Side-chain swaps in a minibinder against a DUF982 protein

The target was a DUF982 domain-containing protein from Pseudomonadota. Its site was a largely helical surface where acidic side chains lay beside leucine, tyrosine and phenylalanine.

Target sequence: MNDRMFDSPVFIKNGNNFIQEIACLEDALEFLYEWPKPRRTPIYHTAVRACQHAFQSDYPLAFAKSAFEGFARSAKVLEELAVPPAWMTSRNSGHGGKVA

The starting minibinder, 79 residues long: SKKLEALFRDLFLNYLETISELPKEKQEEARQIFKSGLKEFRKNGITKESLMRLVEKVEKVYGGREAEFFEYIKKSIEN

This is the structural model for those sequences.
């Protein structure tokens, strides 16, 4: 299978203690689908469309990554450290969009 | 192949749409199955056999849920 990995991971703040790594379109789509419905803004929907388009066609991966980052920034979950320490990113959380 | 990749994409999108209906322990099982499957496909490519194995693992976790979808996918892989 020809898989679409991002050129660098997007890092998402998951509570105060952990960073979630979003390394590919599948990671991004899983995060977006778990995002709470009441918090699905126009920016959220743009990110979903871009990631779905790139997943199902040759839509540029960089545009999908940028749209996802824009969503994450607007939702205030984007971690802007260039490379988080490994101890911060070793935990997998299935609910990256919900902290409560 | 393009057919097998399209079937995997169908499977993955169905999982995203339906995973929240499973008990939380089953949700985590499915998530790990897909993570392992994706890693295998990236390394080795996708074959009828490897996709069928992934489908069967996911189906087992679903415990009878989405039966028509799993039948569609399995038949499509075999064709």
């Amino acid at each position: 299978m020809n898989d679409r990995m991002f050129d660098s991971p997007v890092f998402i703040k998951n509570g105060n203690n952990f960073i979630q790594e979003i390394a590919c379109l599948e990671d991004a789509l899983e995060f977006l689908y778990e995002w709470p419905k009441p918090r699905r803004t126009p920016i959220y929907h743009t990110a979903v469309r871009a990631c779905q388009h790139a997943f199902q066609s040759d839509y540029p991966l960089a545009f999908a990554k940028s749209a996802f980052e824009g969503f994450a920034r607007s939702a205030k979950v984007l971690e802007e450290l260039a490379v988080p320490p490994a101890w911060m990113t070793s935990r997998n959380s299935g609910h990256g969009g919900k902290v409560a | 192949s393009k057919k097998l990749e399209a079937l995997f994409r169908d499977l993955f999108l169905n999982y995203l749409e339906t995973i929240s209906e499973l008990p939380k322990e089953k949700q985590e099982e499915a998530r790990q199955i897909f993570k392992s499957g994706l890693k295998e496909f990236r390394k080795n490519g996708i074959t009828k056999e490897s996709l069928m194995r992934l489908v069967e693992k996911v189906e087992k976790v679903y415990g009878g849920r989405e039966a028509e979808f799993f039948e569609y996918i399995k038949k499509s892989i075999e064709n």

Every structure and binding outcome here came from computation, and none was measured.

In the starting model, the binder's first helix laid F12, L13 and L16 across a patch that included target L29, Y33 and F55. Its second helix brought R31 and R42 to acidic target residues. Each mutant carried one swap in the binder and was compared with the template, meaning the best design up to that point.

The bottom line on Y15→S was poorer predicted binding. Y15, on the first helix, had rested against target E30 and hydrogen-bonded to it, whereas the mutant could not be placed reliably. Serine keeps a hydroxyl, but it probably lacked the reach and packing surface of the ring.

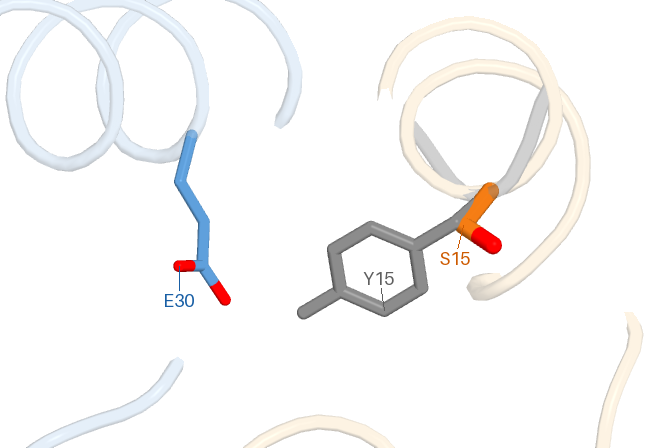
Y15→S is overlaid on the template's pose near target E30, with the old side chain gray, the new one orange and the target's residues blue. The close-ups each come from a single predicted structure, whose polar contacts are dashed; a bond that most other predictions lack is treated as absent in the text.

For the F41→W mutant, predicted binding deteriorated. F41, on the second helix, had only grazed target M1, and no dependable complex emerged with tryptophan. So slight a contact explained little, although the larger ring may have crowded the binder's own helices.

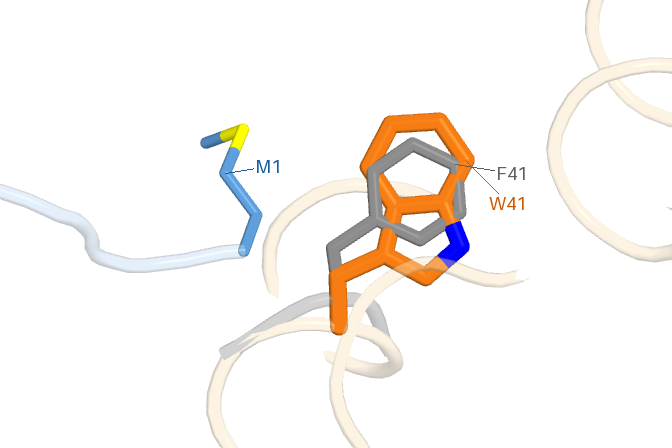
F41→W is overlaid on the template's pose beside target M1.

With R42→N, modelled binding came out weaker than for the template. From the second helix, R42 had formed salt bridges with target D3 and E26 and leaned on C24. The mutant's position was uncertain, but a short, neutral asparagine could hardly have replaced those charge pairs.

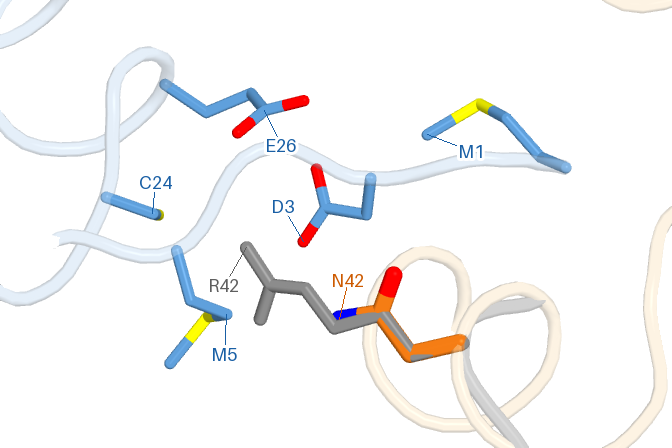
R42→N is superimposed on the template's pose among target D3, C24 and E26.

The verdict on R31→T was poorer predicted binding. R31, also on the second helix, had lain against target E30 and paired with both E30 and E34. Threonine gave no trustworthy arrangement, suggesting that this acidic stretch favored a long, positive partner.

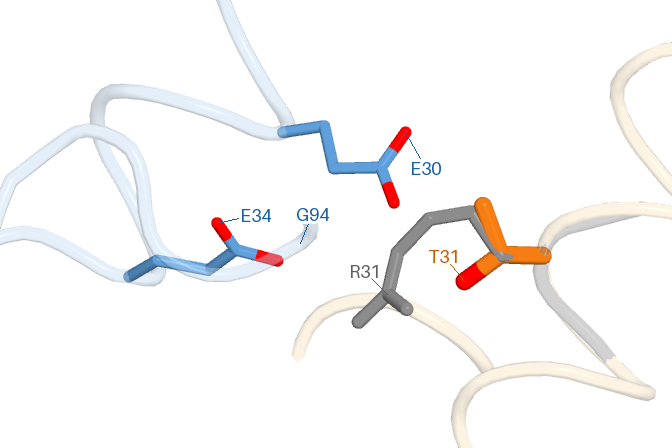
R31→T is laid onto the template's pose near target E30 and E34.

For the S20→E mutant, computed binding improved, and it became the template. S20, on the first helix, had made no lasting target contact, while glutamate formed a salt bridge with target K37. Added length and negative charge apparently put an idle position to work.

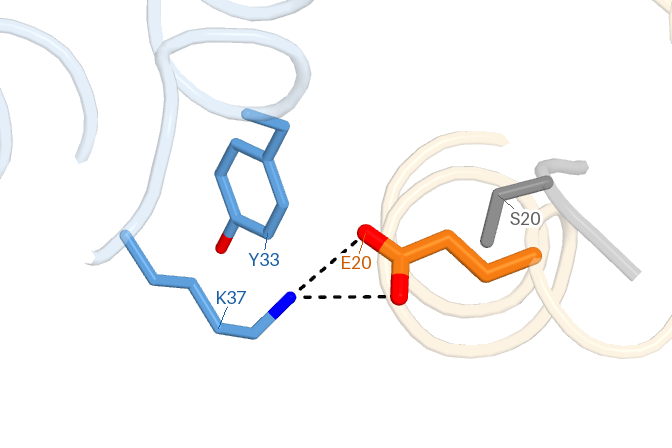
S20→E is shown with target Y33 and K37.

With F12→Y, predicted binding came out far weaker than for the template. F12 had sat in the middle of the interface against target E26 and F55, and the mutant found no convincing placement. The extra hydroxyl may have been costly, because a buried polar group needs both room and a hydrogen-bond partner.

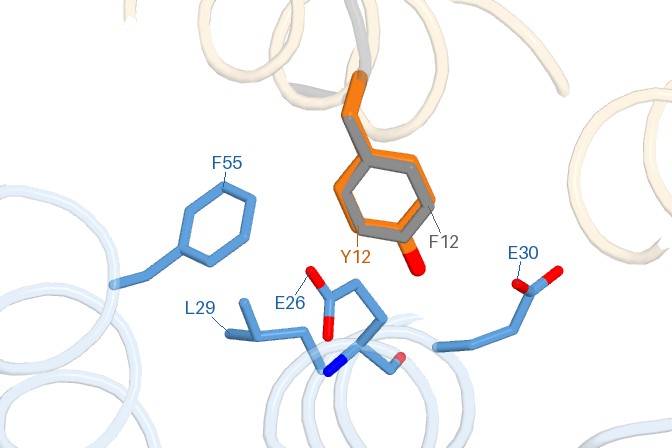
F12→Y is overlaid on the template's pose among target E26, L29, E30 and F55.

The bottom line on I19→R was essentially unaffected binding in the prediction, so the swap was not kept. I19, on the first helix, had lacked a steady target contact. Arginine bridged to target E30 and E34 and lay against E34, but binder R31 lost its bridge to E34 and binder Y15 its packing against E30. The gains and losses seemingly cancelled: a new contact may add little when its partner is already engaged.

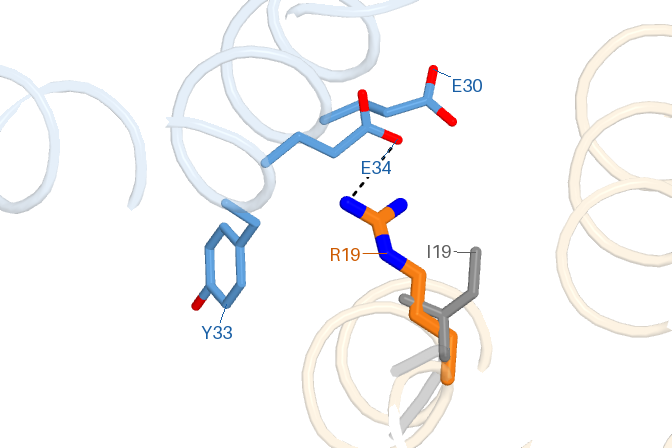
I19→R is shown with target E30, Y33 and E34.

For the L16→M mutant, modelled binding deteriorated sharply. L16, on the first helix, had nestled among target L29, E30 and Y33, and methionine left the docking unresolved. Both side chains are hydrophobic, so shape or flexibility probably made the difference.

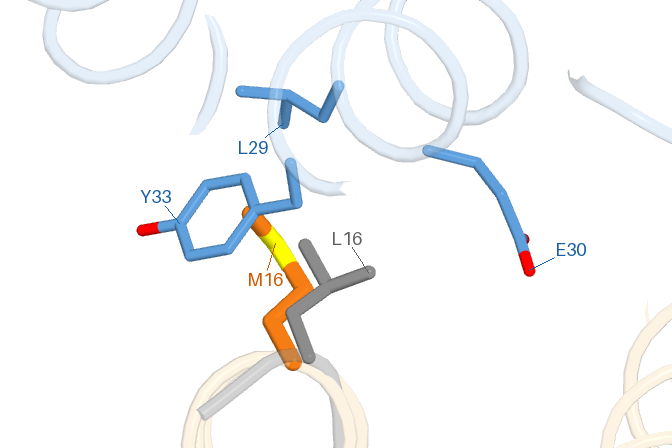
L16→M is superimposed on the template's pose beside target L29, E30 and Y33.

With E17→A, computed binding came out far weaker than for the template. E17, on the first helix, had merely brushed target Y33, yet the alanine mutant could not be positioned with confidence. The contacts did not account for a loss this large.

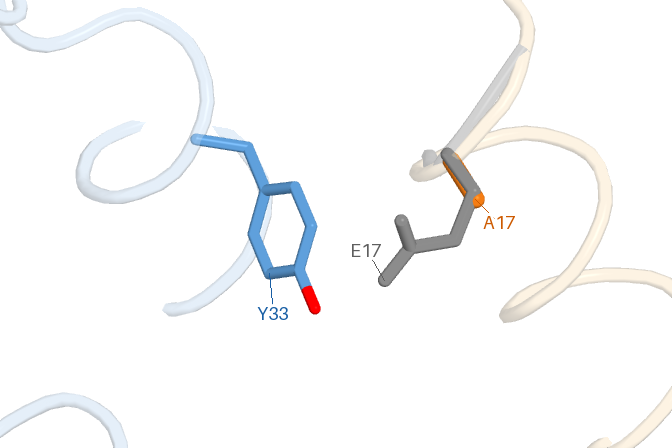
E17→A is laid onto the template's pose near target Y33.

The verdict on F12→H was much poorer predicted binding. The phenyl ring that had met target E26 and F55 became a smaller, more polar one, and no reliable complex resulted. As with tyrosine, being aromatic was apparently not enough.

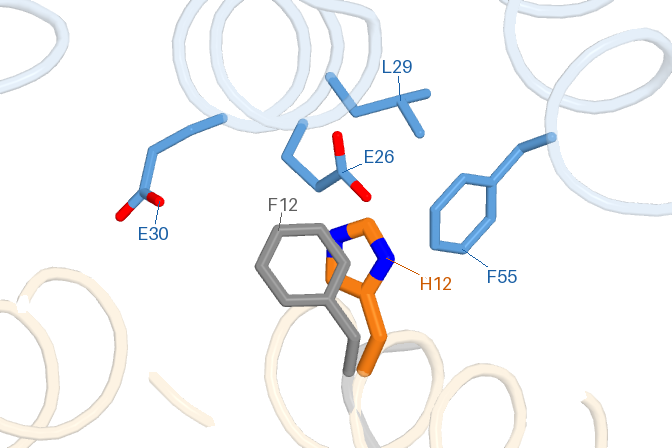
F12→H is overlaid on the template's pose among target E26, L29, E30 and F55.

For the F8→Y mutant, predicted binding improved greatly, and the swap joined S20→E in the template. F8, on the first helix, had rested on target M1. Tyrosine instead hydrogen-bonded to target E26 and packed against F55. The same added hydroxyl that was penalized at position 12 probably paid off here because it could reach a carboxylate while the ring kept a nonpolar neighbor.

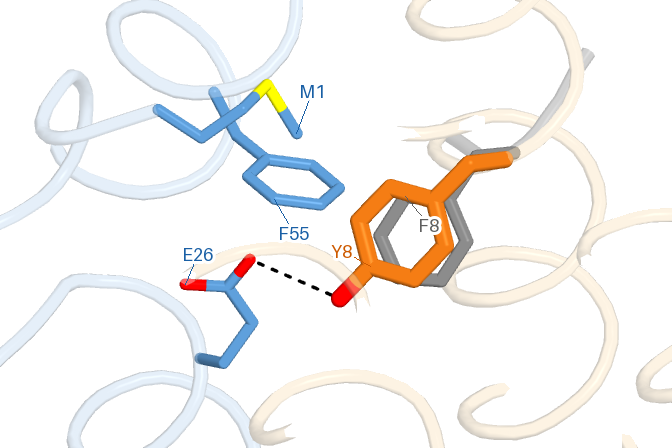
F8→Y is shown with target M1, E26 and F55.

With L16→V, modelled binding came out about equal to the template's, and leucine stayed. Valine still touched target E30 and Y33 but no longer reached L29. That contact seemed dispensable for position 16, at least with binder Y8 present.

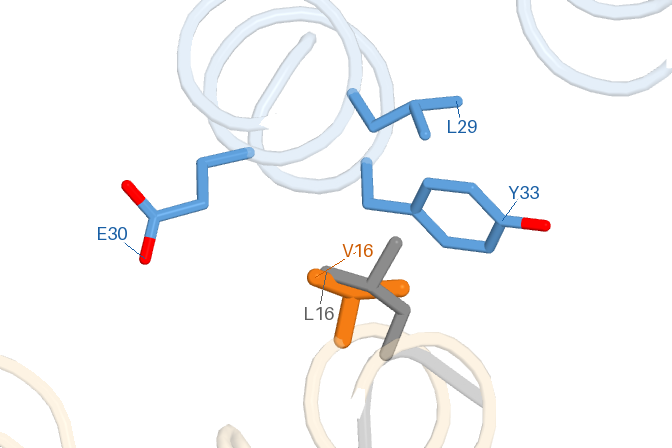
L16→V is shown with target L29, E30 and Y33.

The bottom line on K26→D was improved predicted binding, and the swap was carried forward. Neither residue at this second-helix position of the binder held a steady target contact. The only new feature was binder R42 lying close to target R4, a meeting of like charges that did not explain the gain. An effect on the binder's own helix or overall charge was possible.

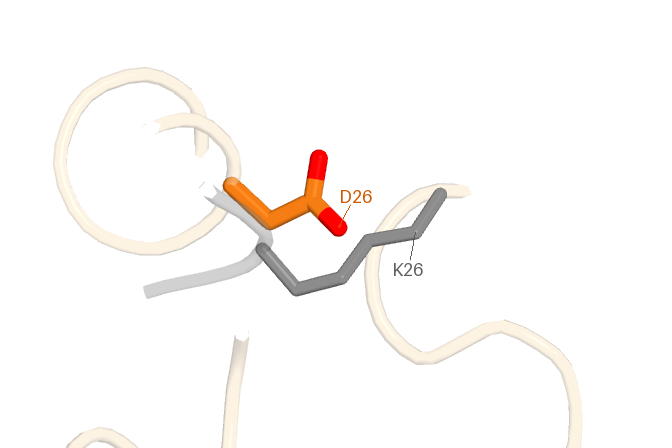
K26→D is shown with no target residue near enough to draw.

For the E20→D mutant, computed binding deteriorated greatly. Aspartate kept the charge but lost the salt bridge to target K37, presumably because it is one methylene shorter. Binder K35 also lost a bridge to target D27. New contacts from binder E5 to the backbone of target N2, and from binder F41 to target M1, evidently did not compensate.

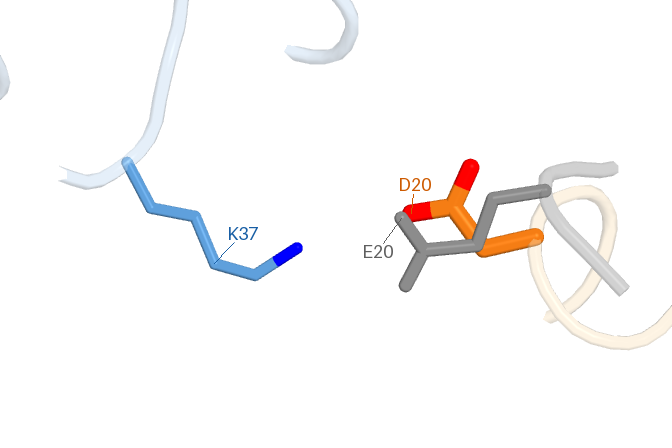
E20→D is shown with target K37.

With R9→E, predicted binding came out far weaker than for the template. R9, on the first helix, had lain against target F55 and hydrogen-bonded to its backbone. In the mutant the binder shifted, and glutamate met target Y33 and paired with R40. A carboxylate cannot donate a hydrogen bond as arginine does, so the swap may have removed an anchor.

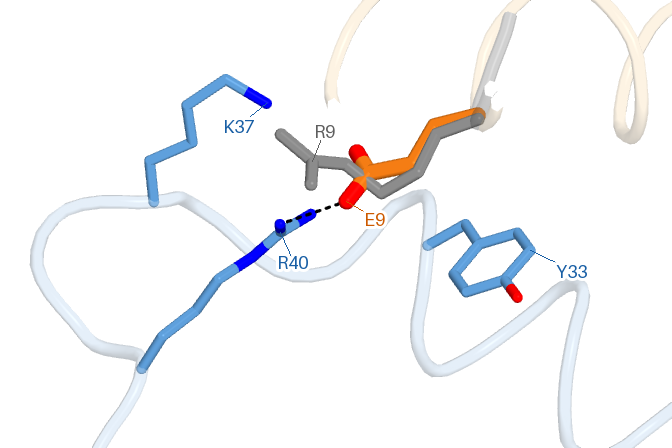
R9→E is shown near target Y33, K37 and R40, with the old binder laid onto the new pose.

The verdict on F12→L was much poorer modelled binding. In this template F12 touched target E26, L29, E30 and F55, while the leucine mutant had no credible placement. Taken with tyrosine and histidine, this suggested that the spot needed a side chain at once broad, flat and nonpolar.

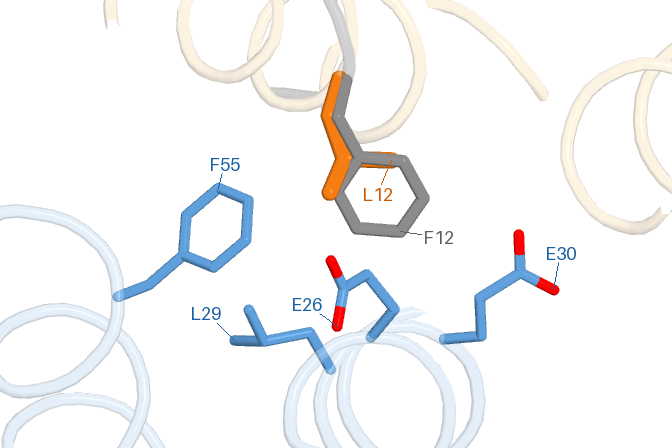
F12→L is superimposed on the template's pose among target E26, L29, E30 and F55.

For the R9→D mutant, predicted binding deteriorated steeply. Aspartate still touched target F55 and gained a salt bridge with target R4, but the backbone hydrogen bond was gone. Binder Y8 also lost its bond to target E26, and both it and binder F41 settled against target M1. Each acid tried at position 9 thus found a new salt bridge, apparently worth less than what arginine had supplied.

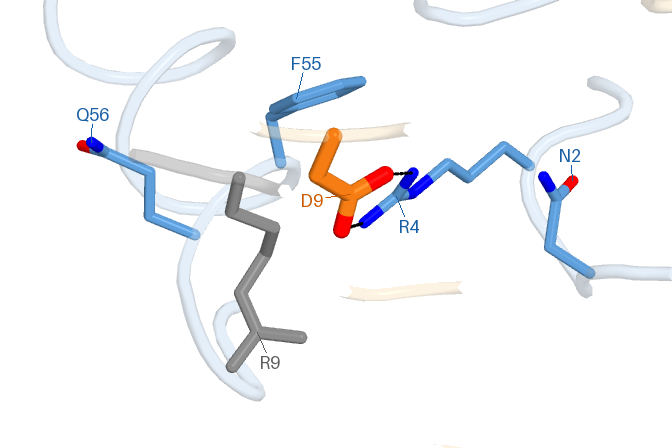
R9→D is shown with target N2, R4, F55 and Q56.

With L16→I, computed binding came out far weaker than for the template. Isoleucine kept target L29 and Y33 but lost E30. Branching next to the backbone could not be the whole cause, since valine shares it and was tolerated. Contact with E30, which leucine and valine both made, may have mattered more.

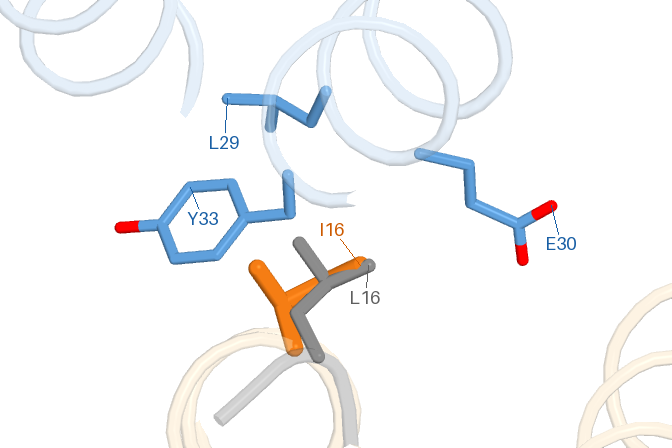
L16→I is shown with target L29, E30 and Y33.

The bottom line on R42→S was much poorer predicted binding. R42 had paired with target E26 and rested on M5 and C24. Serine hydrogen-bonded to target N2 instead, and the binder shifted, bringing its Y8 and F41 onto target M1 and separating its K35 from target D27. The like-charge approach to target R4 vanished, but as with asparagine, losing arginine's reach and charge seemed to dominate.

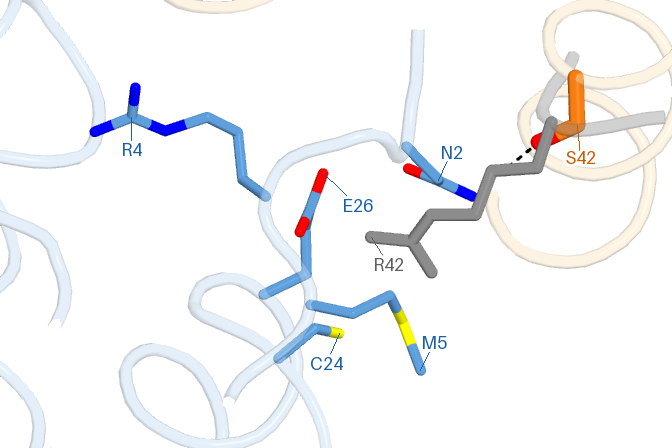
R42→S is shown with target N2, R4, M5, C24 and E26.

The best design overall was F8→Y + S20→E + K26→D. It had a confidently modelled interface and was predicted to bind far better than the start.

Final sequence: SKKLEALYRDLFLNYLETIEELPKEDQEEARQIFKSGLKEFRKNGITKESLMRLVEKVEKVYGGREAEFFEYIKKSIEN

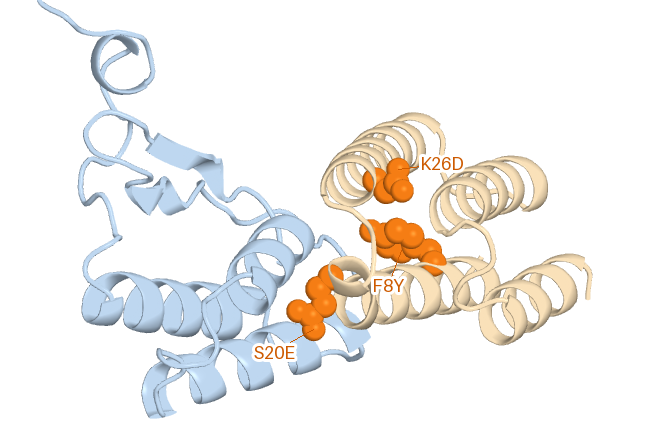
The final complex is shown with the target pale blue, the binder pale orange and the side chains of F8→Y + S20→E + K26→D as orange spheres.

Against this target, the predictions favored a closely fitted nonpolar center on the binder's first helix. That meant phenylalanine at 12 against target E26, L29, E30 and F55, and leucine or valine at 16 against target E30 and Y33. Binder L13 lay on target F55 and Q56, though it was never varied.

Around that center, they favored polar side chains long enough to reach their target partners: tyrosine at 8 for E26, arginine at 9 for the F55 backbone, tyrosine at 15 for E30, and glutamate at 20 for K37. The second helix answered the target's acids with positive charge, pairing binder R31, R42 and the untested K35 with target E34, E26 and D27, respectively. Binder E17, D26 and F41 were also preferred, for reasons the contacts left unclear.

The changes to avoid, by these predictions, were shortening those polar side chains, putting an acid at 9, replacing the phenyl ring at 12, and using methionine or isoleucine at 16. A new salt bridge appeared to help only when it left the existing contacts in place.